# Side-chain replacements in an antibody against a Pseudomonas NIPSNAP protein

The starting design is an antibody Fv whose heavy chain (HC) and light chain (LC) sit against a mostly helical face of a NIPSNAP protein from Pseudomonas.

Starting design: VH: QVQLVQSGAEVKKPGASVKVSCKASGYNIIFYAMNWMRQAPGQGLEWMGWINPYFEATTYADKFQGRVTFTLDTSISTAYMELSRLRSDDTAVYYCARISVDLRMRGALDIWGQGTLVTVSS VL: DVVMTQSPLSLPVTLGQPASISCRSSQSVPQRDGKSLFHWYLQKPGQSPQLLIYEASSRFSGVPDRFSGSGSGTDFTLKISRVEAEDVGVYYCMQFQYKNLTFGQGTKLEIK

Target: MITCHVRYIIDPHQINAFERYSRSWIPVVTRMGGQHHGYFLPAEGANNVAYCLFSFSSLADYEQYRQEAAVDPECVRLVEEASELKFIMSYERTFFRPLLA

Predicted starting complex, target first:
């Protein structure tokens, strides 16, 4: 089991656009063999930081997900729209070995 | 308005390499998988693979693995296919084609380049 | 490895008569939302291939209603109810999987 952690720096004036983007990705990751653990949006403190977590059985399964996403029209539309509207300013991916209860 | 325009015909000797260009207009090439096909004289279409630079994902058909390389220059909206160690049976028309972004046409190739004839002869 | 087998490979047809082209896949063609990831292309003489039918049965923009597609799983059919002179060319079936696109051998349609 491998967990992808994504830290986003987002445009605080476009939180609603980021939320719609995030809601669309949850079922996409699931249908491509992942387990999505959710998005965490700004609440207190920084108004422009968000996180998401999702897992795959292995890095090989994560790589297959990337390959499938690259030719999936829903995924392509999501990333193109995000680039066009610029609500994601930067992101950082880190992969972890999960320790869950 | 969406258009793919390929480079002109090429004549090569066996053992050389060829690099075919495919210039896109009317859309942003970085987000969309670009497919490459070829068609030998009197033969059918043969898929060579695809590249999507945004996802950093490339797939080569098994037959061409190790001889073909796909690249892009996003600054000039141009995709490239390079085929090395050319043989006479690599003589073909080479096509680029974009994968559709319509959810109703998943995996369809909706826009094609005009084709590039590559002739390999001694 | 998926193999797409078209029948016939050569199809001479009298103008105004129907035509039918079969395509058989060696493996079941993937579906999304109940639609087969299976497409038909027409390559007219001297031209690039162009999309004709998508998702087995839906006509692409500008395609006349005399063209129809059907099938699922491993067996697919393209029909032309009344062949016209402009329908001459080579018809290709194609299945899509994210790591592999596979074309049939082509069916050359000619007017007798």
């Amino acid at each position: 089991m491998i967990t992808c952690h994504v830290r986003y720096i987002i445009d605080p004036h476009q939180i609603n656009a980021f939320e719609r983007y995030s809601r669309s990705w949850i079922p996409v990751v699931t249908r491509m063999g992942g387990q999505h653990h959710g998005y965490f949006l700004p609440a207190e403190g920084a108004n422009n930081v968000a996180y998401c977590l999702f897992s795959f059985s292995s890095l090989a399964d994560y790589e297959q997900y990337r390959q499938e996403a690259a030719v999936d029209p829903e995924c392509v539309r999501l990333v193109e729209e995000a680039s066009e509207l610029k609500f994601i300013m930067s992101y950082e991916r880190t992969f972890f070995r999960p320790l869950l209860a | 308005q969406v258009q793919l325009v390929q480079s002109g015909a090429e004549v090569k000797k066996p053992g050389a390499s060829v690099k075919v260009s495919c210039k896109a207009s009317g859309y942003n090439i970085i987000f969309y998988a670009m497919n490459w096909m070829r068609q030998a004289p009197g033969q059918g279409l043969e898929w060579m693979g695809w590249i999507n630079p945004y996802f950093e994902a490339t797939t080569y058909a098994d037959k061409f693995q190790g001889r073909v390389t796909f690249t892009l220059d996003t600054s000039i909206s141009t995709a490239y296919m390079e085929l090395s160690r050319l043989r006479s049976d690599d003589t073909a028309v080479y096509y680029c084609a974009r994968i559709s972004v319509d959810l109703r046409m998943r995996g369809a190739l909706d826009i094609w380049g005009q084709g590039t004839l590559v002739t390999v002869s001694s | 490895d998926v193999v797409m087998t078209q029948s016939p490979l050569s199809l001479p047809v009298t103008l105004g008569q129907p035509a039918s082209i079969s395509c058989r896949s060696s493996q079941s063609v993937p579906q999304r939302d109940g639609k087969s990831l299976f497409h038909w292309y027409l390559q007219k003489p001297g031209q690039s291939p162009q999309l004709l039918i998508y998702e087995a049965s839906s006509r692409f923009s500008g395609v006349p209603d005399r063209f129809s597609g059907s099938g699922s799983g491993t067996d697919f059919t393209l029909k032309i109810s009344r062949v016209e002179a402009e329908d001459v060319g080579v018809y290709y079936c194609m299945q899509f999987q994210y790591k592999n696109l596979t074309f049939g051998q082509g069916t050359k349609l000619e007017i007798k």

Numbering runs sequentially along each chain, with no antibody numbering scheme. Every structure and binding outcome here is a computer prediction, not a measurement.

HC W50, HC I99 and LC F96 gather around target V71, while HC N52 hydrogen-bonds to the backbone of target A70. The HC aromatic residues F31, Y54 and F55 meet target V79. Toward the side, LC R32 lies near target R31 and D72.

## Step 1: HC W50V

The HC W50V variant is predicted to bind the target far worse than the starting design. The tryptophan in CDR-H2 lies against target Q67, A70 and V71, and with valine the complex has no reliable arrangement. A small branched side chain probably cannot cover the surface that the broad indole ring does.

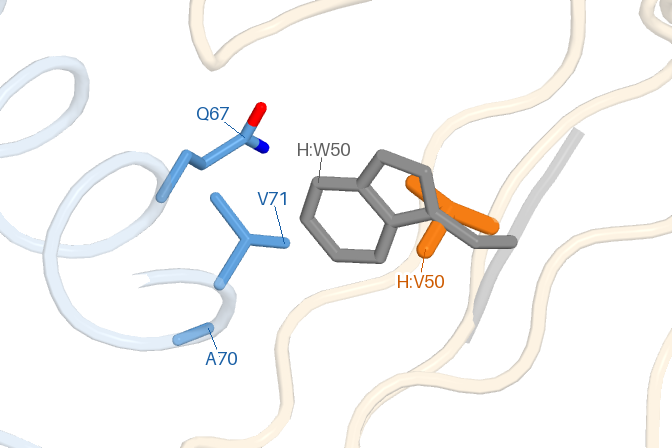
HC W50V beside target Q67, A70 and V71, with the old side chain gray, the new one orange and target residues blue. Each close-up shows one of several predicted models, with close polar atoms joined by dashes; the text goes by what most predictions agree on, which may be fewer bonds.

## Step 2: HC F31V

Next comes HC F31V, and predicted binding worsens. Phenylalanine in CDR-H1 contacts target V79, E80 and S83. Valine keeps V79 and E80 but loses S83, which suggests that reach along this helix matters as well as hydrophobicity. The starting design remains the best.

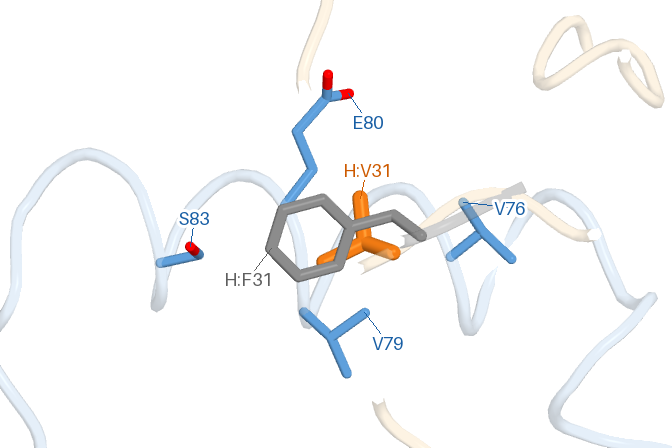
HC F31V with target V76, V79, E80 and S83.

## Step 3: HC A33V

When HC A33V is introduced, predicted binding declines sharply. This CDR-H1 alanine only grazes target A70 and V71, and the valine variant cannot be placed with confidence. A light contact need not mean spare room: the extra methyl groups may crowd the target or neighboring antibody residues.

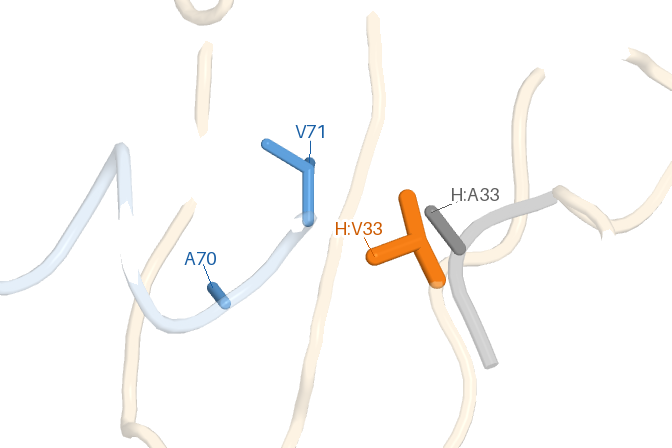
HC A33V with target A70 and V71.

## Step 4: LC R32H

The way I see it, LC R32H is a gain for predicted binding. The CDR-L1 arginine forms a salt bridge with target D72, but also brings its positive charge close to target R31. Histidine gives up the bridge and rests against R31. Being mostly neutral, it plausibly relieves a repulsion that outweighs the bridge. This variant becomes the best design so far.

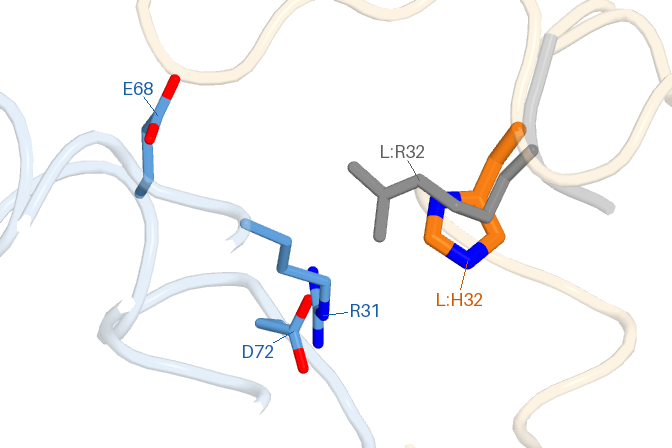
LC R32H with target R31, E68 and D72.

## Step 5: HC V101A

Consider HC V101A: it is expected to bind more tightly than the best design so far. In the starting design this CDR-H3 valine contacts target V76 and makes a backbone hydrogen bond with target R77, but with LC H32 present it merely brushes target P73. Alanine does the same, so the contacts do not explain the gain. The replacement is carried forward.

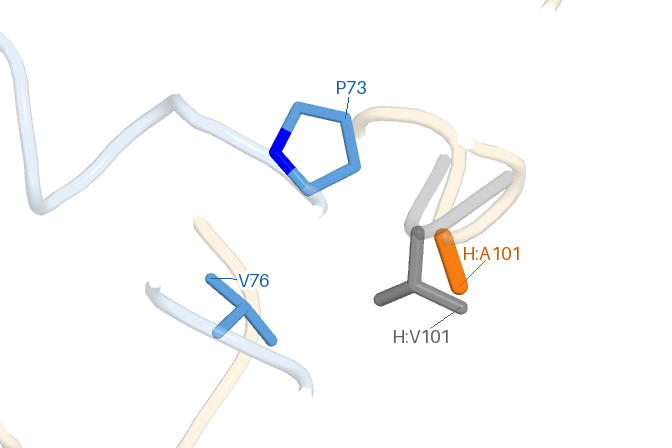
HC V101A with target P73 and V76.

## Step 6: HC F31Y and HC S100Y

The variant with HC F31Y and HC S100Y is predicted to bind far worse, and it sits differently on the target. Where HC F31 meets target V79, E80 and S83, the tyrosine meets A82, S83 and K86 and hydrogen-bonds to the backbone of I88. In CDR-H3, S100 skims target P73, whereas Y100 finds no lasting contact. Added bulk may displace the antibody, but neither replacement can be blamed alone. Both are dropped.

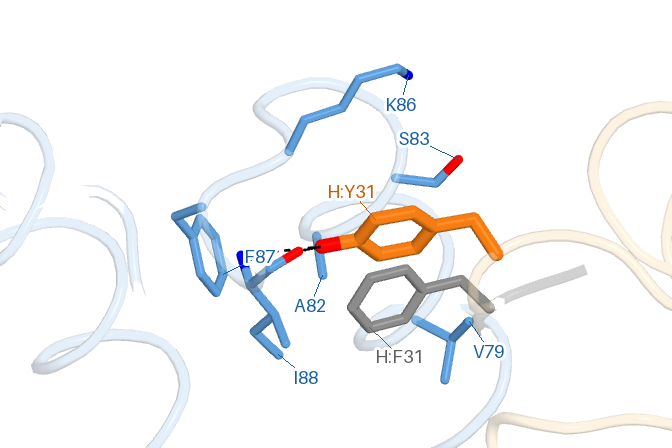
HC F31Y with target V79, A82, S83, K86 and I88, the old binder laid onto the new pose.

## Step 7: HC W50V

HC W50V returns, now alongside LC H32 and HC A101, and predicted binding worsens greatly. The ring that covers target Q67, A70 and V71 is removed, and again no dependable binding mode emerges. The gains elsewhere apparently do not relieve the need for it.

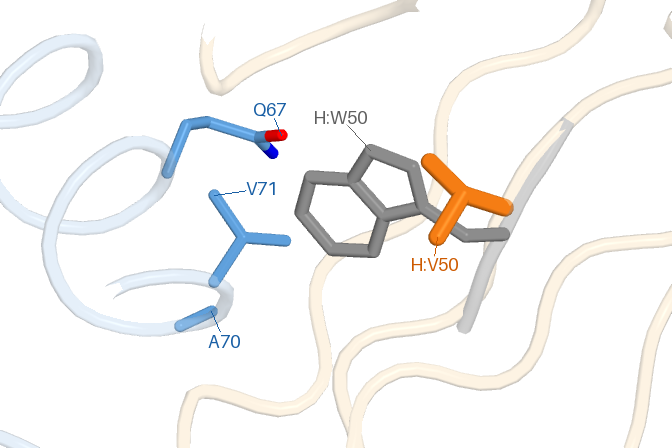
HC W50V with target Q67, A70 and V71, the variant laid onto the earlier design's pose.

## Step 8: LC Y98K

When LC Y98K is introduced into the best design so far, predicted binding holds steady. In that design the CDR-L3 tyrosine lies along target Q64, Q67 and E68, while lysine contacts only E68. The ring's wider coverage may be worth little, or a positive charge near the glutamate may offset its loss. Lysine is not adopted.

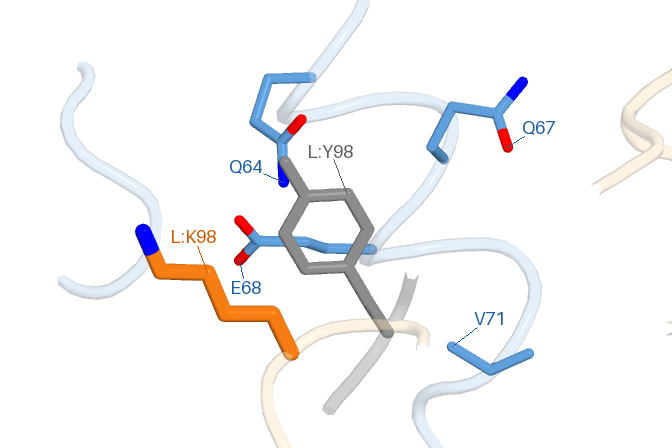
LC Y98K with target Q64, Q67, E68 and V71.

## Step 9: LC H32D

I read LC H32D as a large loss for predicted binding. Histidine leans on target R31, but aspartate holds no consistent contact, despite its opposite charge. It may be too short to pair with R31, or be repelled by target D72. Together with step 4, this suggests that a patch of mixed charge prefers a mostly neutral partner here.

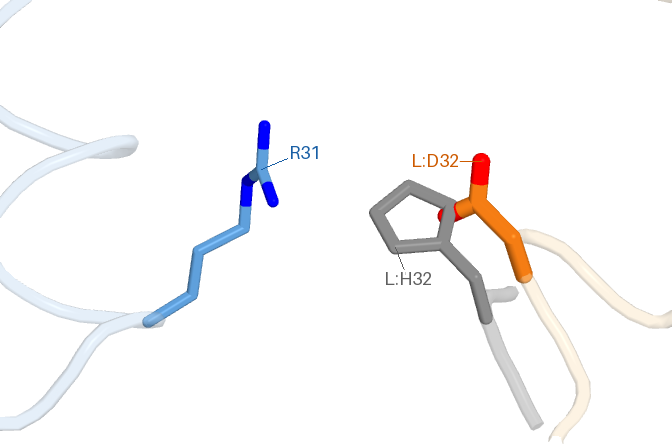
LC H32D with target R31.

## Step 10: HC N52D

Take HC N52D: its expected binding is far looser than that of the best design so far. The CDR-H2 asparagine touches target A70 and hydrogen-bonds to its backbone, while the variant's placement is uncertain. Aspartate has nearly the same shape, but its charged side chain cannot donate a hydrogen bond, a likely problem beside a backbone carbonyl.

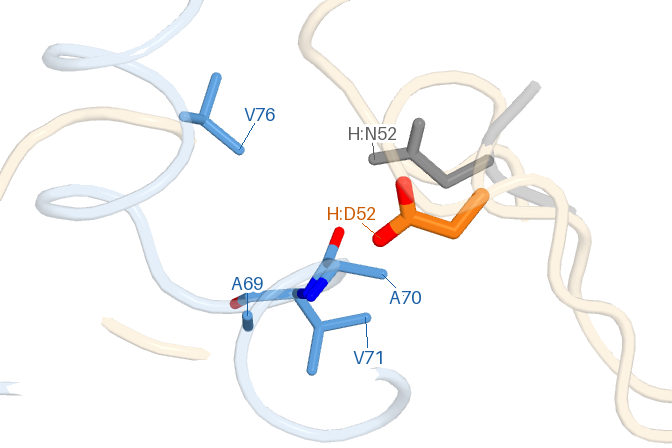
HC N52D with target A69, A70, V71 and V76, the variant laid onto the earlier design's pose.

## Step 11: HC I99P

The HC I99P variant is predicted to bind the target far worse. Isoleucine at the base of CDR-H3 presses against target V71, and with proline no trustworthy complex is found. Proline offers less hydrophobic reach and restricts the backbone, so it may both uncover V71 and distort the loop.

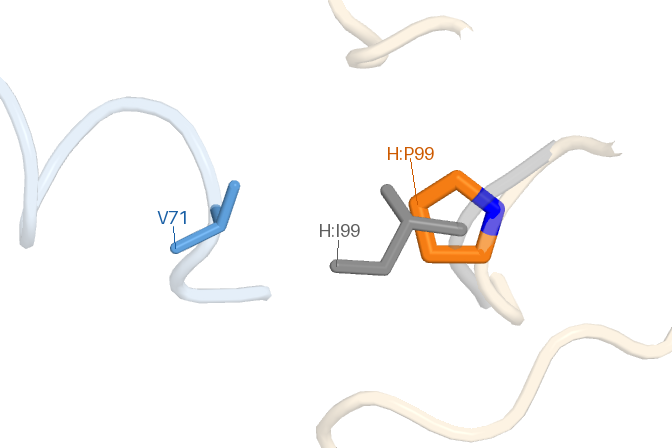
HC I99P with target V71, the variant laid onto the earlier design's pose.

## Step 12: HC F55V

Here the replacement is HC F55V, and computed binding worsens sharply. This CDR-H2 phenylalanine nestles among target A69, A70, C75 and V79 and makes a backbone hydrogen bond with target R66. The variant has no well-defined position on the target. Valine could in principle keep a backbone bond, so losing the ring from this nonpolar patch is the likelier cause.

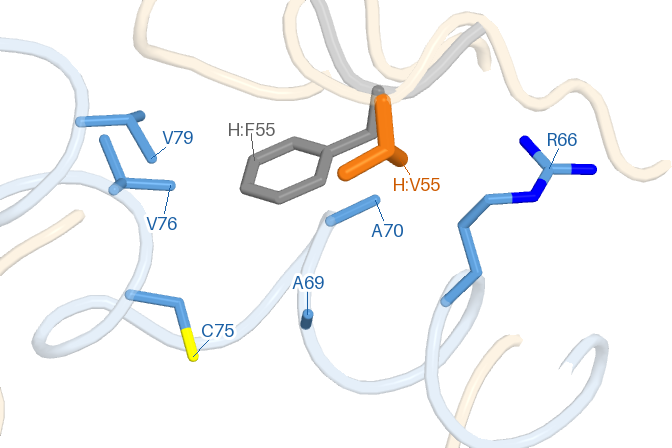
HC F55V with target R66, A69, A70, C75 and V79, the variant laid onto the earlier design's pose.

## Step 13: HC N52H

When HC N52H is introduced, predicted binding declines steeply. Histidine still touches target A70 but loses the backbone hydrogen bond. Around target Q67, the HC T59 hydrogen bond and LC Y98 contact disappear, while HC A57 and LC K99 gain contact. Histidine can be a donor, so with step 10 in mind, the site seems to need asparagine's geometry as well as its chemistry.

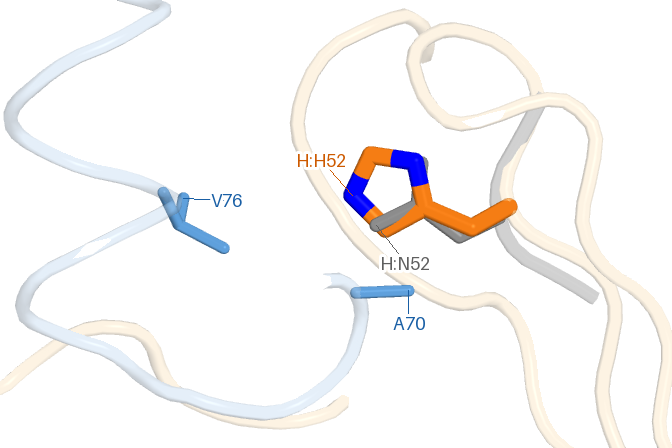
HC N52H with target A70 and V76.

## Step 14: HC P53K and LC Y98V

As I see it, HC P53K with LC Y98V is a gain for predicted binding. Neither proline nor lysine at HC 53, in CDR-H2, keeps in contact with the target. At LC 98, valine retains target Q67 and E68 and trades Q64 for V71. Elsewhere, HC R106 loses a salt bridge with target E74. Extra hydrophobic packing around V71 could explain the gain, but so could a loop freed from proline, and neither replacement is tested alone. Both enter the best design so far.

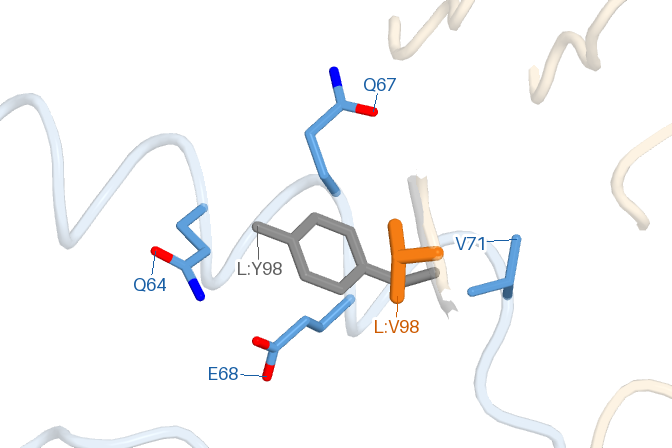
LC Y98V with target Q64, Q67, E68 and V71.

## Step 15: HC R104S

Consider HC R104S: in predicted binding it is probably indistinguishable from the best design so far. Neither side chain at this CDR-H3 position engages the target steadily, which fits its indifference to size and charge. Arginine stays.

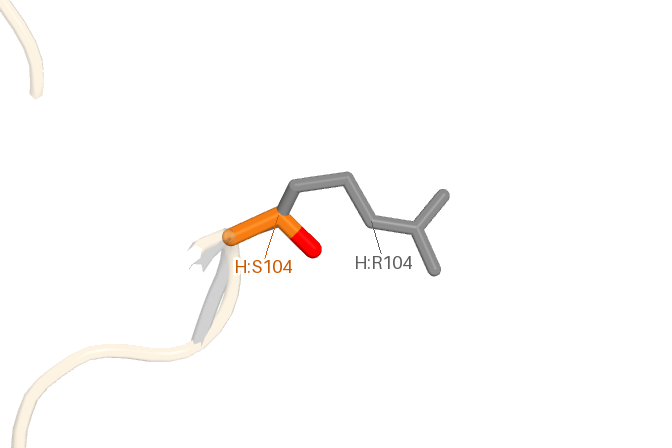
HC R104S, with no target residue close enough to be drawn.

## Step 16: HC T59L

The HC T59L variant is predicted to bind about as well as the best design so far. Threonine in CDR-H2 hydrogen-bonds to target Q67, whereas leucine simply lies against it. The packing may compensate, or the bond may add little over bonding to water. Threonine is retained.

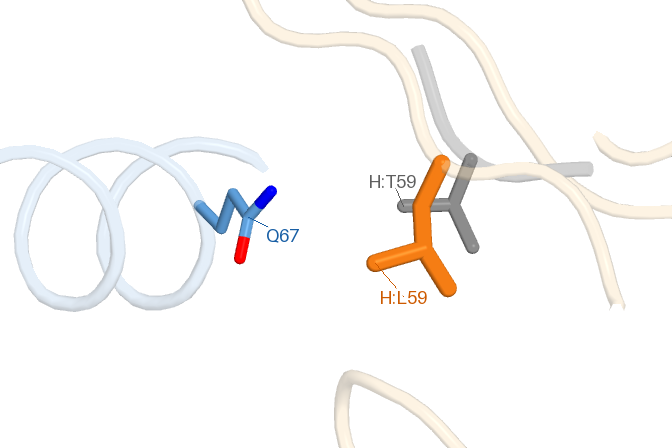
HC T59L with target Q67.

## Step 17: HC Y32H and HC L103P

This step pairs HC Y32H with HC L103P, and predicted binding holds. In CDR-H1, histidine keeps tyrosine's contact with target V76 and its hydrogen bond to E80, though not its packing against E80. In CDR-H3, proline keeps leucine's contact with target P73 but loses E74. The surviving contacts may suffice, although opposing effects could also cancel. Neither replacement is kept.

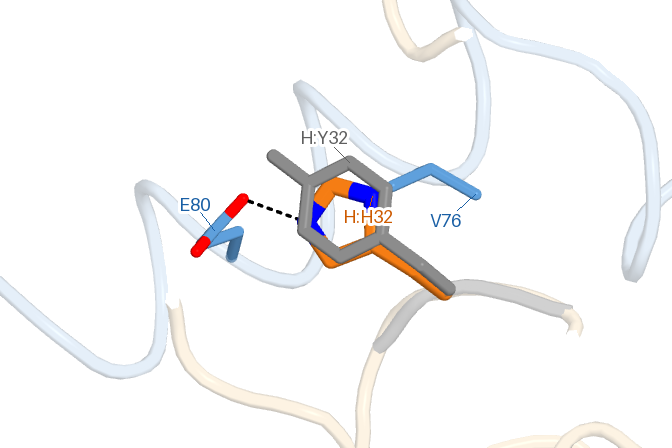
HC Y32H with target V76 and E80.

## Step 18: LC V98I

When LC V98I is introduced, predicted binding is essentially unchanged. Both branched side chains contact target Q67, E68 and V71, so the extra carbon appears to fit without adding anything. Valine stays.

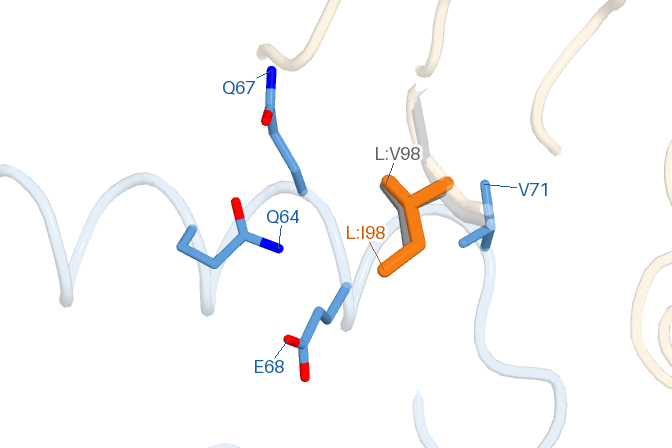
LC V98I with target Q64, Q67, E68 and V71.

## The final design

The best design overall carries HC P53K, HC V101A, LC R32H and LC Y98V. It is predicted to bind far better than the start, through a confidently modelled interface.

Final design: VH: QVQLVQSGAEVKKPGASVKVSCKASGYNIIFYAMNWMRQAPGQGLEWMGWINKYFEATTYADKFQGRVTFTLDTSISTAYMELSRLRSDDTAVYYCARISADLRMRGALDIWGQGTLVTVSS VL: DVVMTQSPLSLPVTLGQPASISCRSSQSVPQHDGKSLFHWYLQKPGQSPQLLIYEASSRFSGVPDRFSGSGSGTDFTLKISRVEAEDVGVYYCMQFQVKNLTFGQGTKLEIK

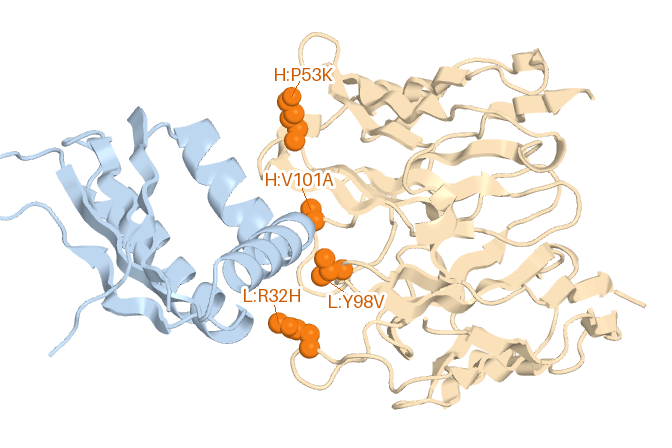
The final complex, with the target pale blue, the binder pale orange and side chains that differ from the start as orange spheres.

## What this target wants from a binder

The predictions favor hydrophobic cover over target A70, V71 and V79: large aromatic rings at HC 50 and 55, phenylalanine at HC 31 and isoleucine at HC 99. They also favor asparagine at HC 52 for the backbone of target A70, small alanines at HC 33 and 101, and a mostly neutral histidine at LC 32 beside target R31. Valine or isoleucine suits LC 98, at least alongside HC K53.

HC 59 and 104 tolerate the replacements tried, as do HC 32 and 103 when changed together. The predictions argue against shrinking the rings at HC 31, 50 and 55, enlarging HC 33, altering HC N52, placing proline at HC 99, combining tyrosines at HC 31 and 100, or putting either charge at LC 32.